# Sequence changes in a nanobody against an HTH domain-containing protein

The target was an HTH domain-containing protein from Enterobacterales, possibly a single domain of it, and the binder was a 117-residue nanobody.

Target sequence: MASRRKSELEQMVIEVLKRSKEPLSLLKITEKIIEVAPSLLRGATPSNSLYSIIYKREKRREADGDAAVFLRLNKGRLVYYTLADKKK

Starting nanobody: QVQLQESGGGLVEAGGSLRLSCLGSGLYSRIYRVGWFRQAPGKEREFVASINTLVSFTNYADSVKGRFTISRDNAKNTVYLQMSSLKPEDTAVYYCAGELGVGNYVWGQGTQVTVSS

Predicted structure:
């Protein structure tokens, strides 16, 4: 049950990033998901929950030899996300 | 304001098929998940299937897996439930419901499905 919700949540992150014209911080992604689908991100630390899901699913893909879905961009202390196959 | 309306119910023989429709009107774009529920006489309402309106994600009750298919047509603001291999125990009033937020739901009026043996 928890893994089904986590899969739905990851698909929502992908959709948010697909629709964005620019890479987004984790906080901004969290805000956008809460705006449209708040029941997917319940709890006291929704952005930490989102980070954990993204991290765990990318680690699973890496272990399975699958391509990454997300690209993490560091600019100084700031971290942004975009889709790995989004080139422009 | 969002309204949902079911249609497509009726009487069908066991082994038959029906397709239910859930038509949304008003601010339907505020609904991110639509579910089908059913309630037989003397029983509690139970989950049947759900679909996310933004991404390709569906969920089914174990009792209907392999027999029912949920789908959507966002251009028509409509969610469908294709029911196949119907059994008398599928007899119920079927409701669609839209999720707007935590604890915030809109419900249709229901459509009767009766499966005769």
């Amino acid at each position: 049950m928890a893994s089904r919700r986590k899969s739905e949540l990851e698909q929502m992150v992908i959709e948010v990033l697909k629709r964005s014209k620019e890479p987004l911080s984790l906080l901004k992604i969290t805000e956008k998901i809460i705006e449209v689908a708040p029941s997917l991100l319940r709890g006291a630390t929704p952005s930490n929950s989102l980070y954990s899901i993204i991290y765990k699913r990318e680690k699973r893909r890496e272990a399975d030899g699958d391509a990454a879905v997300f690209l993490r961009l560091n600019k100084g202390r700031l971290v942004y996300y975009t889709l790995a196959d989004k080139k422009k | 304001q969002v309204q949902l309306q079911e249609s497509g119910g009726g009487l069908v023989e066991a082994g038959g098929s029906l397709r239910l429709s859930c038509l949304g009107s008003g601010l339907y774009s505020r609904i991110y998940r639509v579910g089908w529920f059913r309630q037989a006489p003397g029983k509690e309402r139970e989950f049947v299937a759900s679909i996310n309106t933004l991404v390709s994600f569906t969920n089914y009750a174990d009792s209907v897996k392999g027999r029912f298919t949920i789908s959507r047509d966002n251009a028509k603001n409509t969610v469908y439930l294709q029911m196949s291999s119907l059994k008398p125990e599928d007899t119920a009033v079927y409701y669609c419901a839209g999720e707007l937020g935590v604890g915030n739901y809109v419900w249709g009026q229901g459509t009767q499905v009766t499966v005769s043996s």

Structures were computed rather than measured, and the effect of each replacement was inferred from a model's assessment of the predicted interface. Numbering is sequential along each chain, with no antibody scheme applied.

The starting design sat against a largely helical surface. In CDR1, Y32 packed on target V36, A37 and L40 and hydrogen-bonded to S39, while R33 formed a salt bridge with target E8. In CDR2, N52 hydrogen-bonded to the same glutamate, and the T58 backbone to target R4. L54 lay on target M12 and V36, V55 on Q11, M12 and E15, and F57 on R4, S7 and E8. From CDR3, E99 hydrogen-bonded to target S39, and V102 rested on S39 and R42.

## Round 1: Y32V+N52R

Y32V+N52R was predicted to weaken binding greatly relative to the start. The model could not place the variant reliably. Valine may have been too short to cover target V36, A37 and L40, or arginine too long for the site beside E8; the pair did not separate these possibilities.

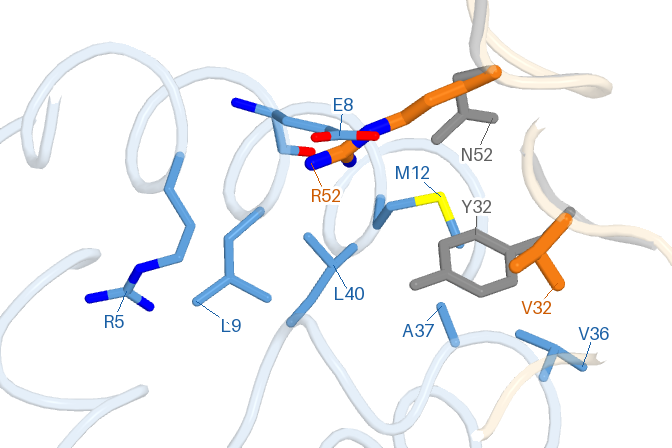
Y32V+N52R laid onto the earlier pose near target E8, M12, V36 and L40, with old side chains gray, new ones orange and target residues blue. Each close-up shows one of several predicted models, with close polar atoms joined by dashes; the text counts only contacts that most of the models share.

## Round 2: Y32L+V55I

Y32L+V55I underperformed in silico. Of tyrosine's partners on the target, leucine kept only A37. I55 retained valine's contacts, while L54 gained target E15 and R19, and F57 gained Q11. The shrunken CDR1 footprint was a plausible cause, though neither replacement was isolated.

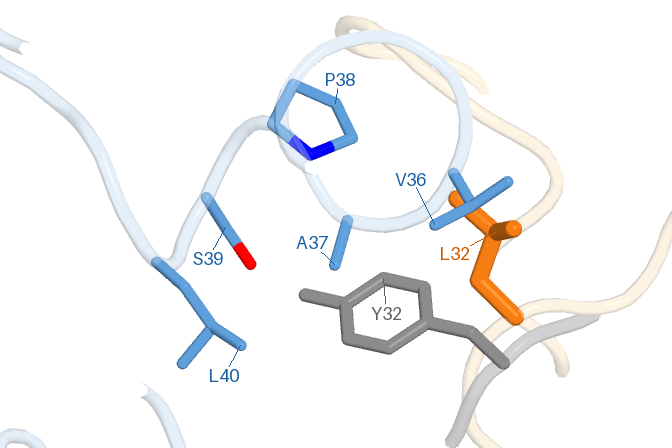
Y32L beside target V36, A37, S39 and L40.

## Round 3: R33H+L54H

By the model, R33H+L54H was far less likely to bind. No dependable pose emerged. Histidine is shorter than arginine and mostly uncharged, a poor substitute in the salt bridge to target E8, and it is more polar than the leucine on target M12 and V36. Either could have mattered.

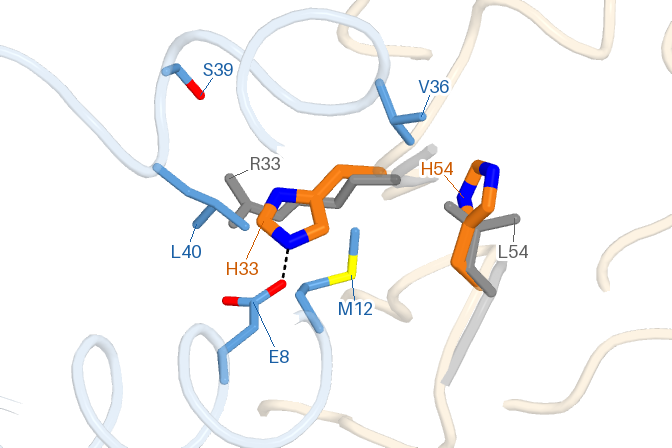
R33H+L54H with target E8, M12, V36, S39 and L40.

## Round 4: L54R

L54R was expected to reduce affinity. Arginine still lay on target M12 and V36, but the backbone hydrogen bond from T58 to target R4 disappeared. A charged group probably suited this hydrophobic patch poorly.

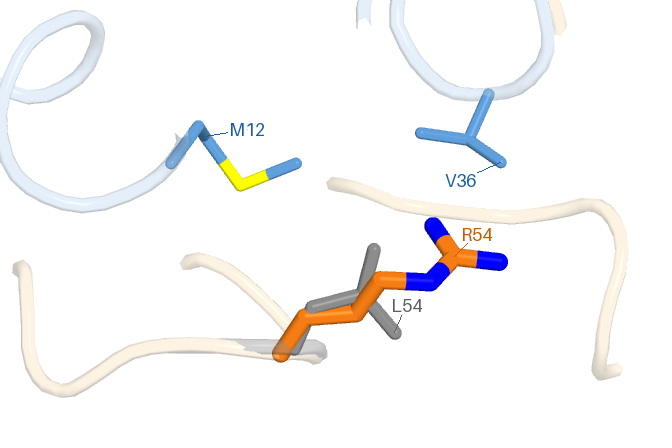
L54R against target M12 and V36.

## Round 5: Y32T+F57L

Y32T+F57L was predicted to be strongly deleterious, and its placement was uncertain. The pair removed aromatic rings from two separate patches, around target V36 and around R4, which may have left too little packing surface.

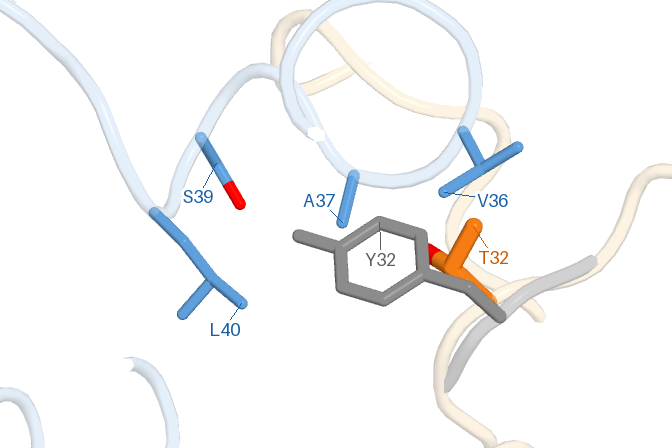
Y32T laid onto the earlier pose near target V36, A37, S39 and L40.

## Round 6: R33G+V102L

R33G+V102L fell far short of the running best in silico. The model settled on no trustworthy arrangement. Glycine could not form the salt bridge to target E8, and leucine added bulk beside target S39 and R42, but their separate effects were unknown.

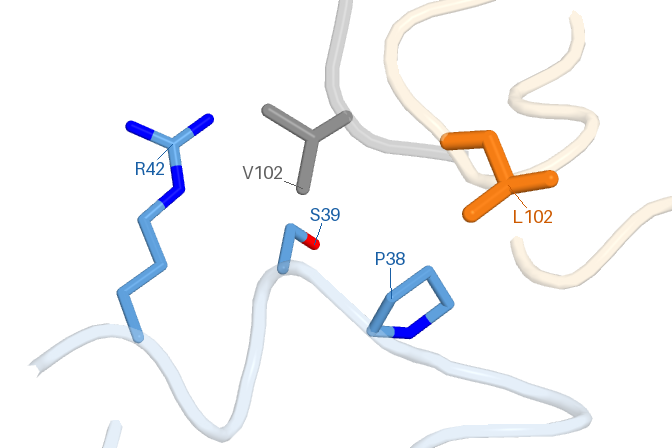
V102L laid onto the earlier pose near target P38, S39 and R42.

## Round 7: E99L

E99L was predicted to weaken binding. Leucine only grazed target S39, whose hydroxyl had hydrogen-bonded to the glutamate. New packing of F57 on target Q11 apparently did not make up for that loss.

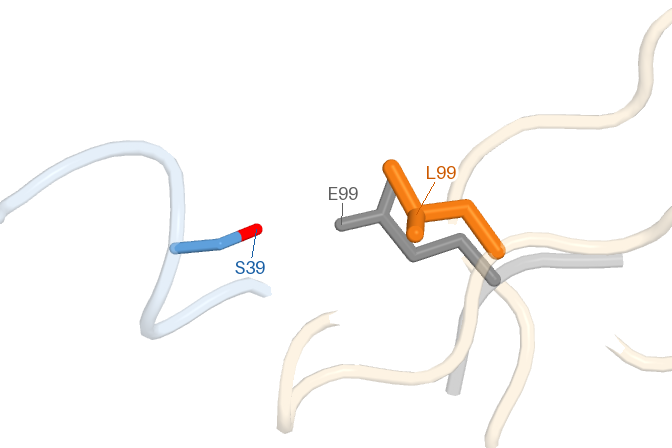
E99L beside target S39.

## Round 8: L100F+V102A

L100F+V102A was predicted to be neutral. L100 had only brushed target P38, and phenylalanine made no lasting contact. A102 gave up valine's packing on target S39 and R42 for a faint touch on P38, suggesting that this packing was dispensable. The starting design remained the running best.

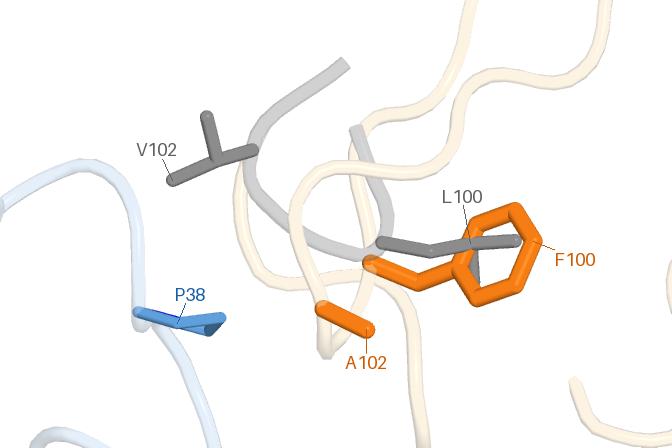
L100F+V102A near target P38, with the old binder laid onto the new pose.

## Round 9: Y32W+G101A

Y32W+G101A was expected to enhance affinity and became the running best. Tryptophan kept the packing on target V36, A37 and L40, without the hydrogen bond to S39. A101, like glycine, just reached target P38. The broader ring may have covered the hydrophobic patch better, or alanine may have steadied CDR3.

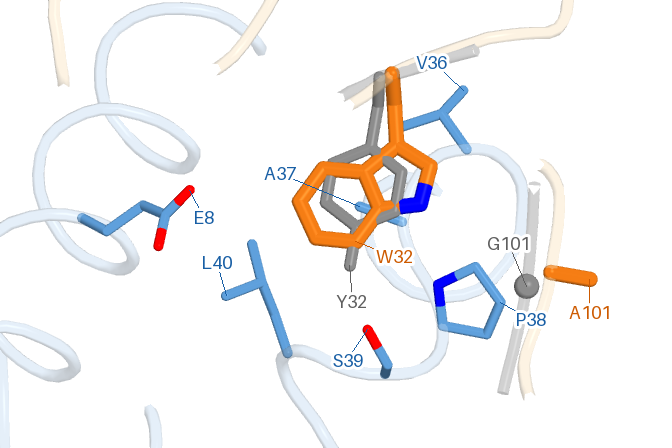
Y32W+G101A with target V36, A37, P38, S39 and L40.

## Round 10: L54F+G103L

L54F+G103L left predicted binding about unchanged and was not kept. Phenylalanine extended leucine's footprint to target E15, V16 and R19, with a backbone hydrogen bond to R19. Position 103 had no stable target contact before or after. Either the added contacts were worth little or G103L offset them.

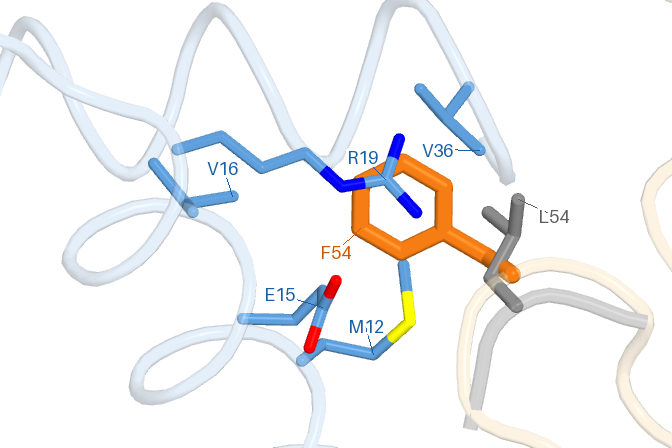
L54F against target M12, E15, V16, R19 and V36.

## Round 11: S56T

The model judged S56T less likely to bind. Serine and threonine both only skimmed target Q11, so the contacts did not explain the result. A branched side chain may have fitted this CDR2 turn poorly.

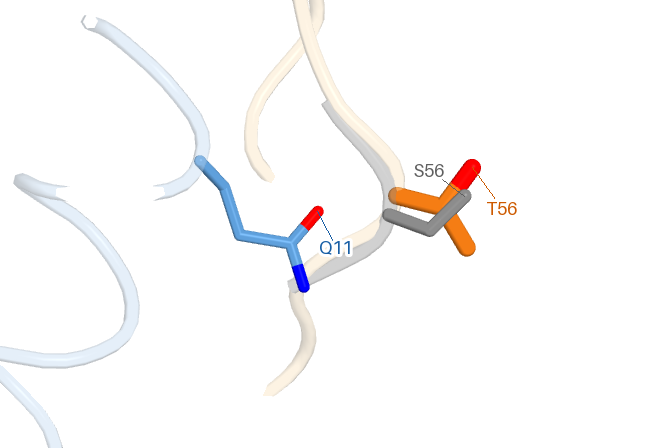
S56T beside target Q11.

## Round 12: W32F

W32F underperformed the running best in silico. Phenylalanine met the same target residues, V36, A37 and L40, but presumably covered them less fully. This single replacement showed that the model preferred tryptophan to the smaller ring.

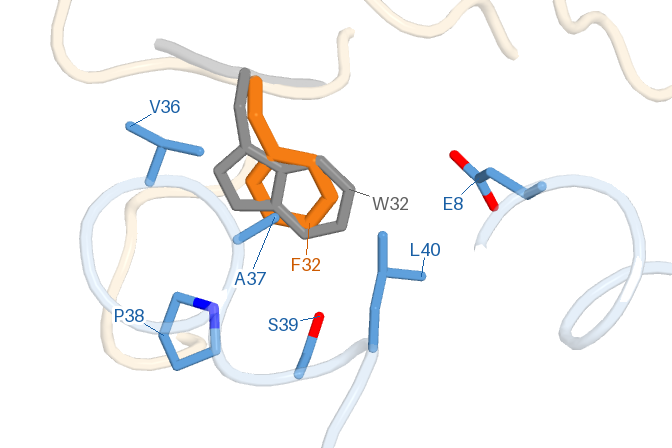
W32F against target V36, A37 and L40.

## Round 13: T58I

T58I was predicted to be deleterious. The backbone hydrogen bond to target R4 persisted and F57 gained packing on target Q11, so the contacts offered no explanation.

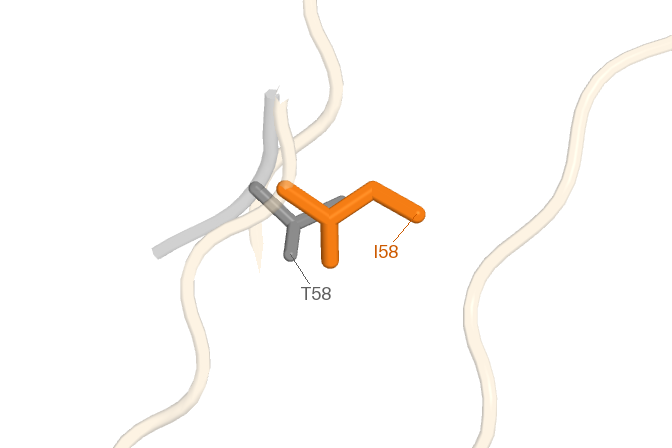
T58I, with no target residue close enough to be drawn.

## Round 14: T58S+E99G

Lower affinity was expected for T58S+E99G. S58 kept the backbone bond to target R4, whereas glycine lost the hydrogen bond to target S39. This agreed with E99L, although serine could also have contributed.

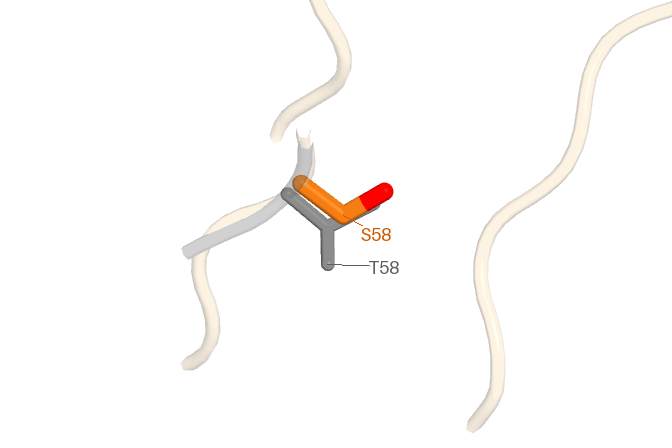
T58S, with no target residue near enough to appear.

## Round 15: N52R

N52R alone was predicted to weaken binding severely. No credible pose replaced the one in which asparagine hydrogen-bonded to target E8. Arginine's charge complements glutamate, but its length probably did not fit the site. This replacement might therefore have been enough to account for round 1.

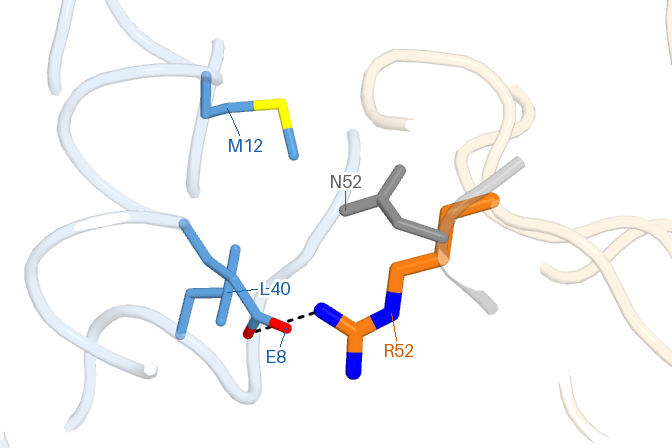
N52R near target E8, M12 and L40.

## Round 16: L100P

L100P outperformed the running best in silico and was carried forward with Y32W+G101A. Leucine had made glancing contact with target P38, and proline had no steady partner. The benefit was thus probably indirect, perhaps because proline restricted the CDR3 backbone to a suitable shape.

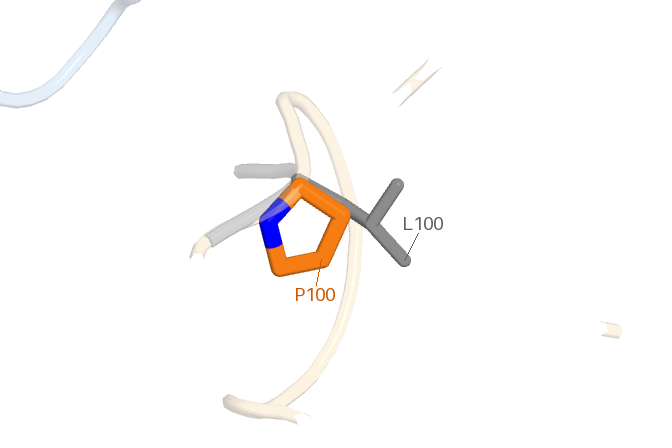
L100P, with no target residue within drawing distance.

## Round 17: N59I

N59I was expected to reduce affinity. In the running best, N59 hydrogen-bonded to target R4. Isoleucine lost that contact, and the T58 backbone bond to R4 went too, suggesting that the two interactions supported each other.

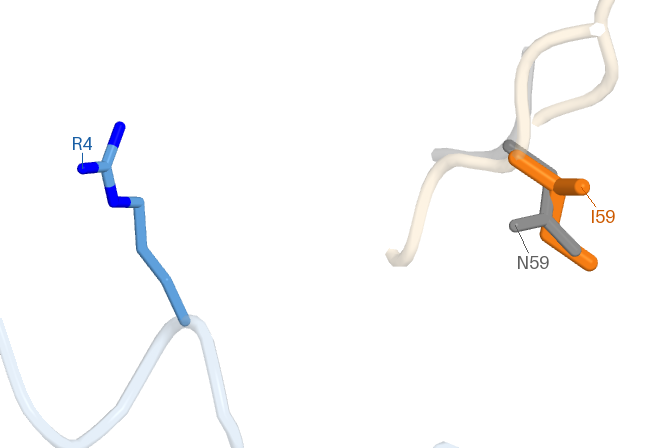
N59I beside target R4.

## Round 18: R33N+V55Y

R33N+V55Y was much less likely to bind, by the model, and could not be positioned with confidence. By this stage R33 had lost its salt bridge and only lightly touched target S39 and L40. V55 sat against target Q11, M12 and E15, where tyrosine may have been too bulky, though an effect of R33N could not be excluded.

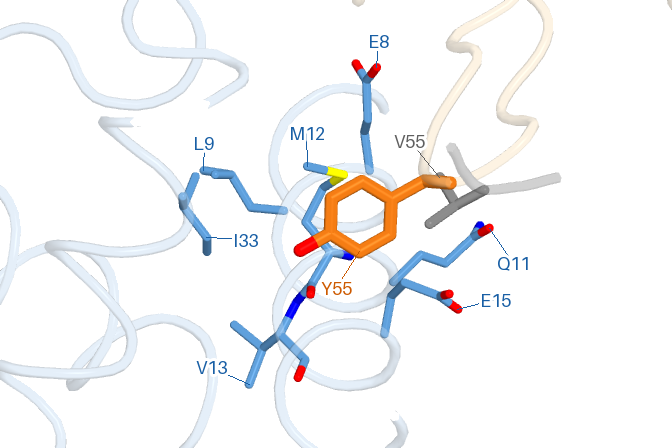
V55Y laid onto the earlier pose near target Q11, M12 and E15.

## Round 19: L54W+S56G

L54W+S56G was predicted to strengthen binding and became the running best. Tryptophan kept target M12 and V36 and added E15 and R19, while glycine dropped serine's marginal contact with target Q11. Wider packing, an easier turn or both may have helped. Since similar added contacts brought no net gain in round 10, tryptophan could not be credited alone.

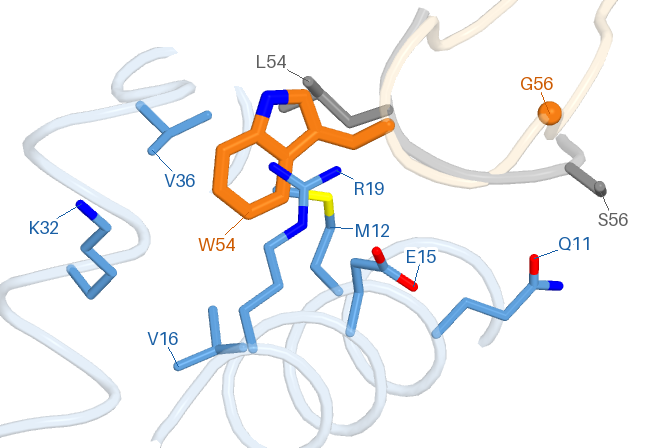
L54W+S56G with target Q11, M12, E15, R19 and V36.

## The resulting design

The best design overall carried Y32W+L54W+S56G+L100P+G101A. It far outperformed the start in silico, with a confidently modelled interface in which A101 now packed on target V36.

Final nanobody: QVQLQESGGGLVEAGGSLRLSCLGSGLYSRIWRVGWFRQAPGKEREFVASINTWVGFTNYADSVKGRFTISRDNAKNTVYLQMSSLKPEDTAVYYCAGEPAVGNYVWGQGTQVTVSS

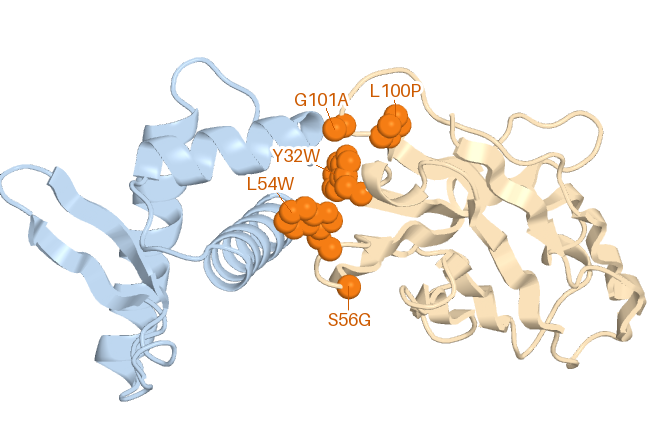
The whole final complex, with the target pale blue, the binder pale orange and side chains that differ from the start as orange spheres.

## What this target wants from a binder

The predictions favored large aromatic side chains over the target's hydrophobic surface: tryptophan at binder position 32 on V36, A37 and L40, and tryptophan at 54, introduced together with G56, across M12, E15, R19 and V36. Binder V55 and F57 supplied the remaining packing along the helix from R4 to E15, though neither was varied alone.

They also favored keeping the polar partners: binder N52 for target E8, T58 and N59 for R4, and E99 for S39. In CDR3, proline was preferred at 100, probably for loop shape, and alanine was retained at 101.

The models argued against arginine at 52 or 54, smaller side chains at 32, threonine at 56, isoleucine at 58, and loss of the hydrogen-bonding groups at 59 or 99. Every variant that replaced R33 fared far worse in silico, but always with a second replacement, so keeping it was the cautious choice.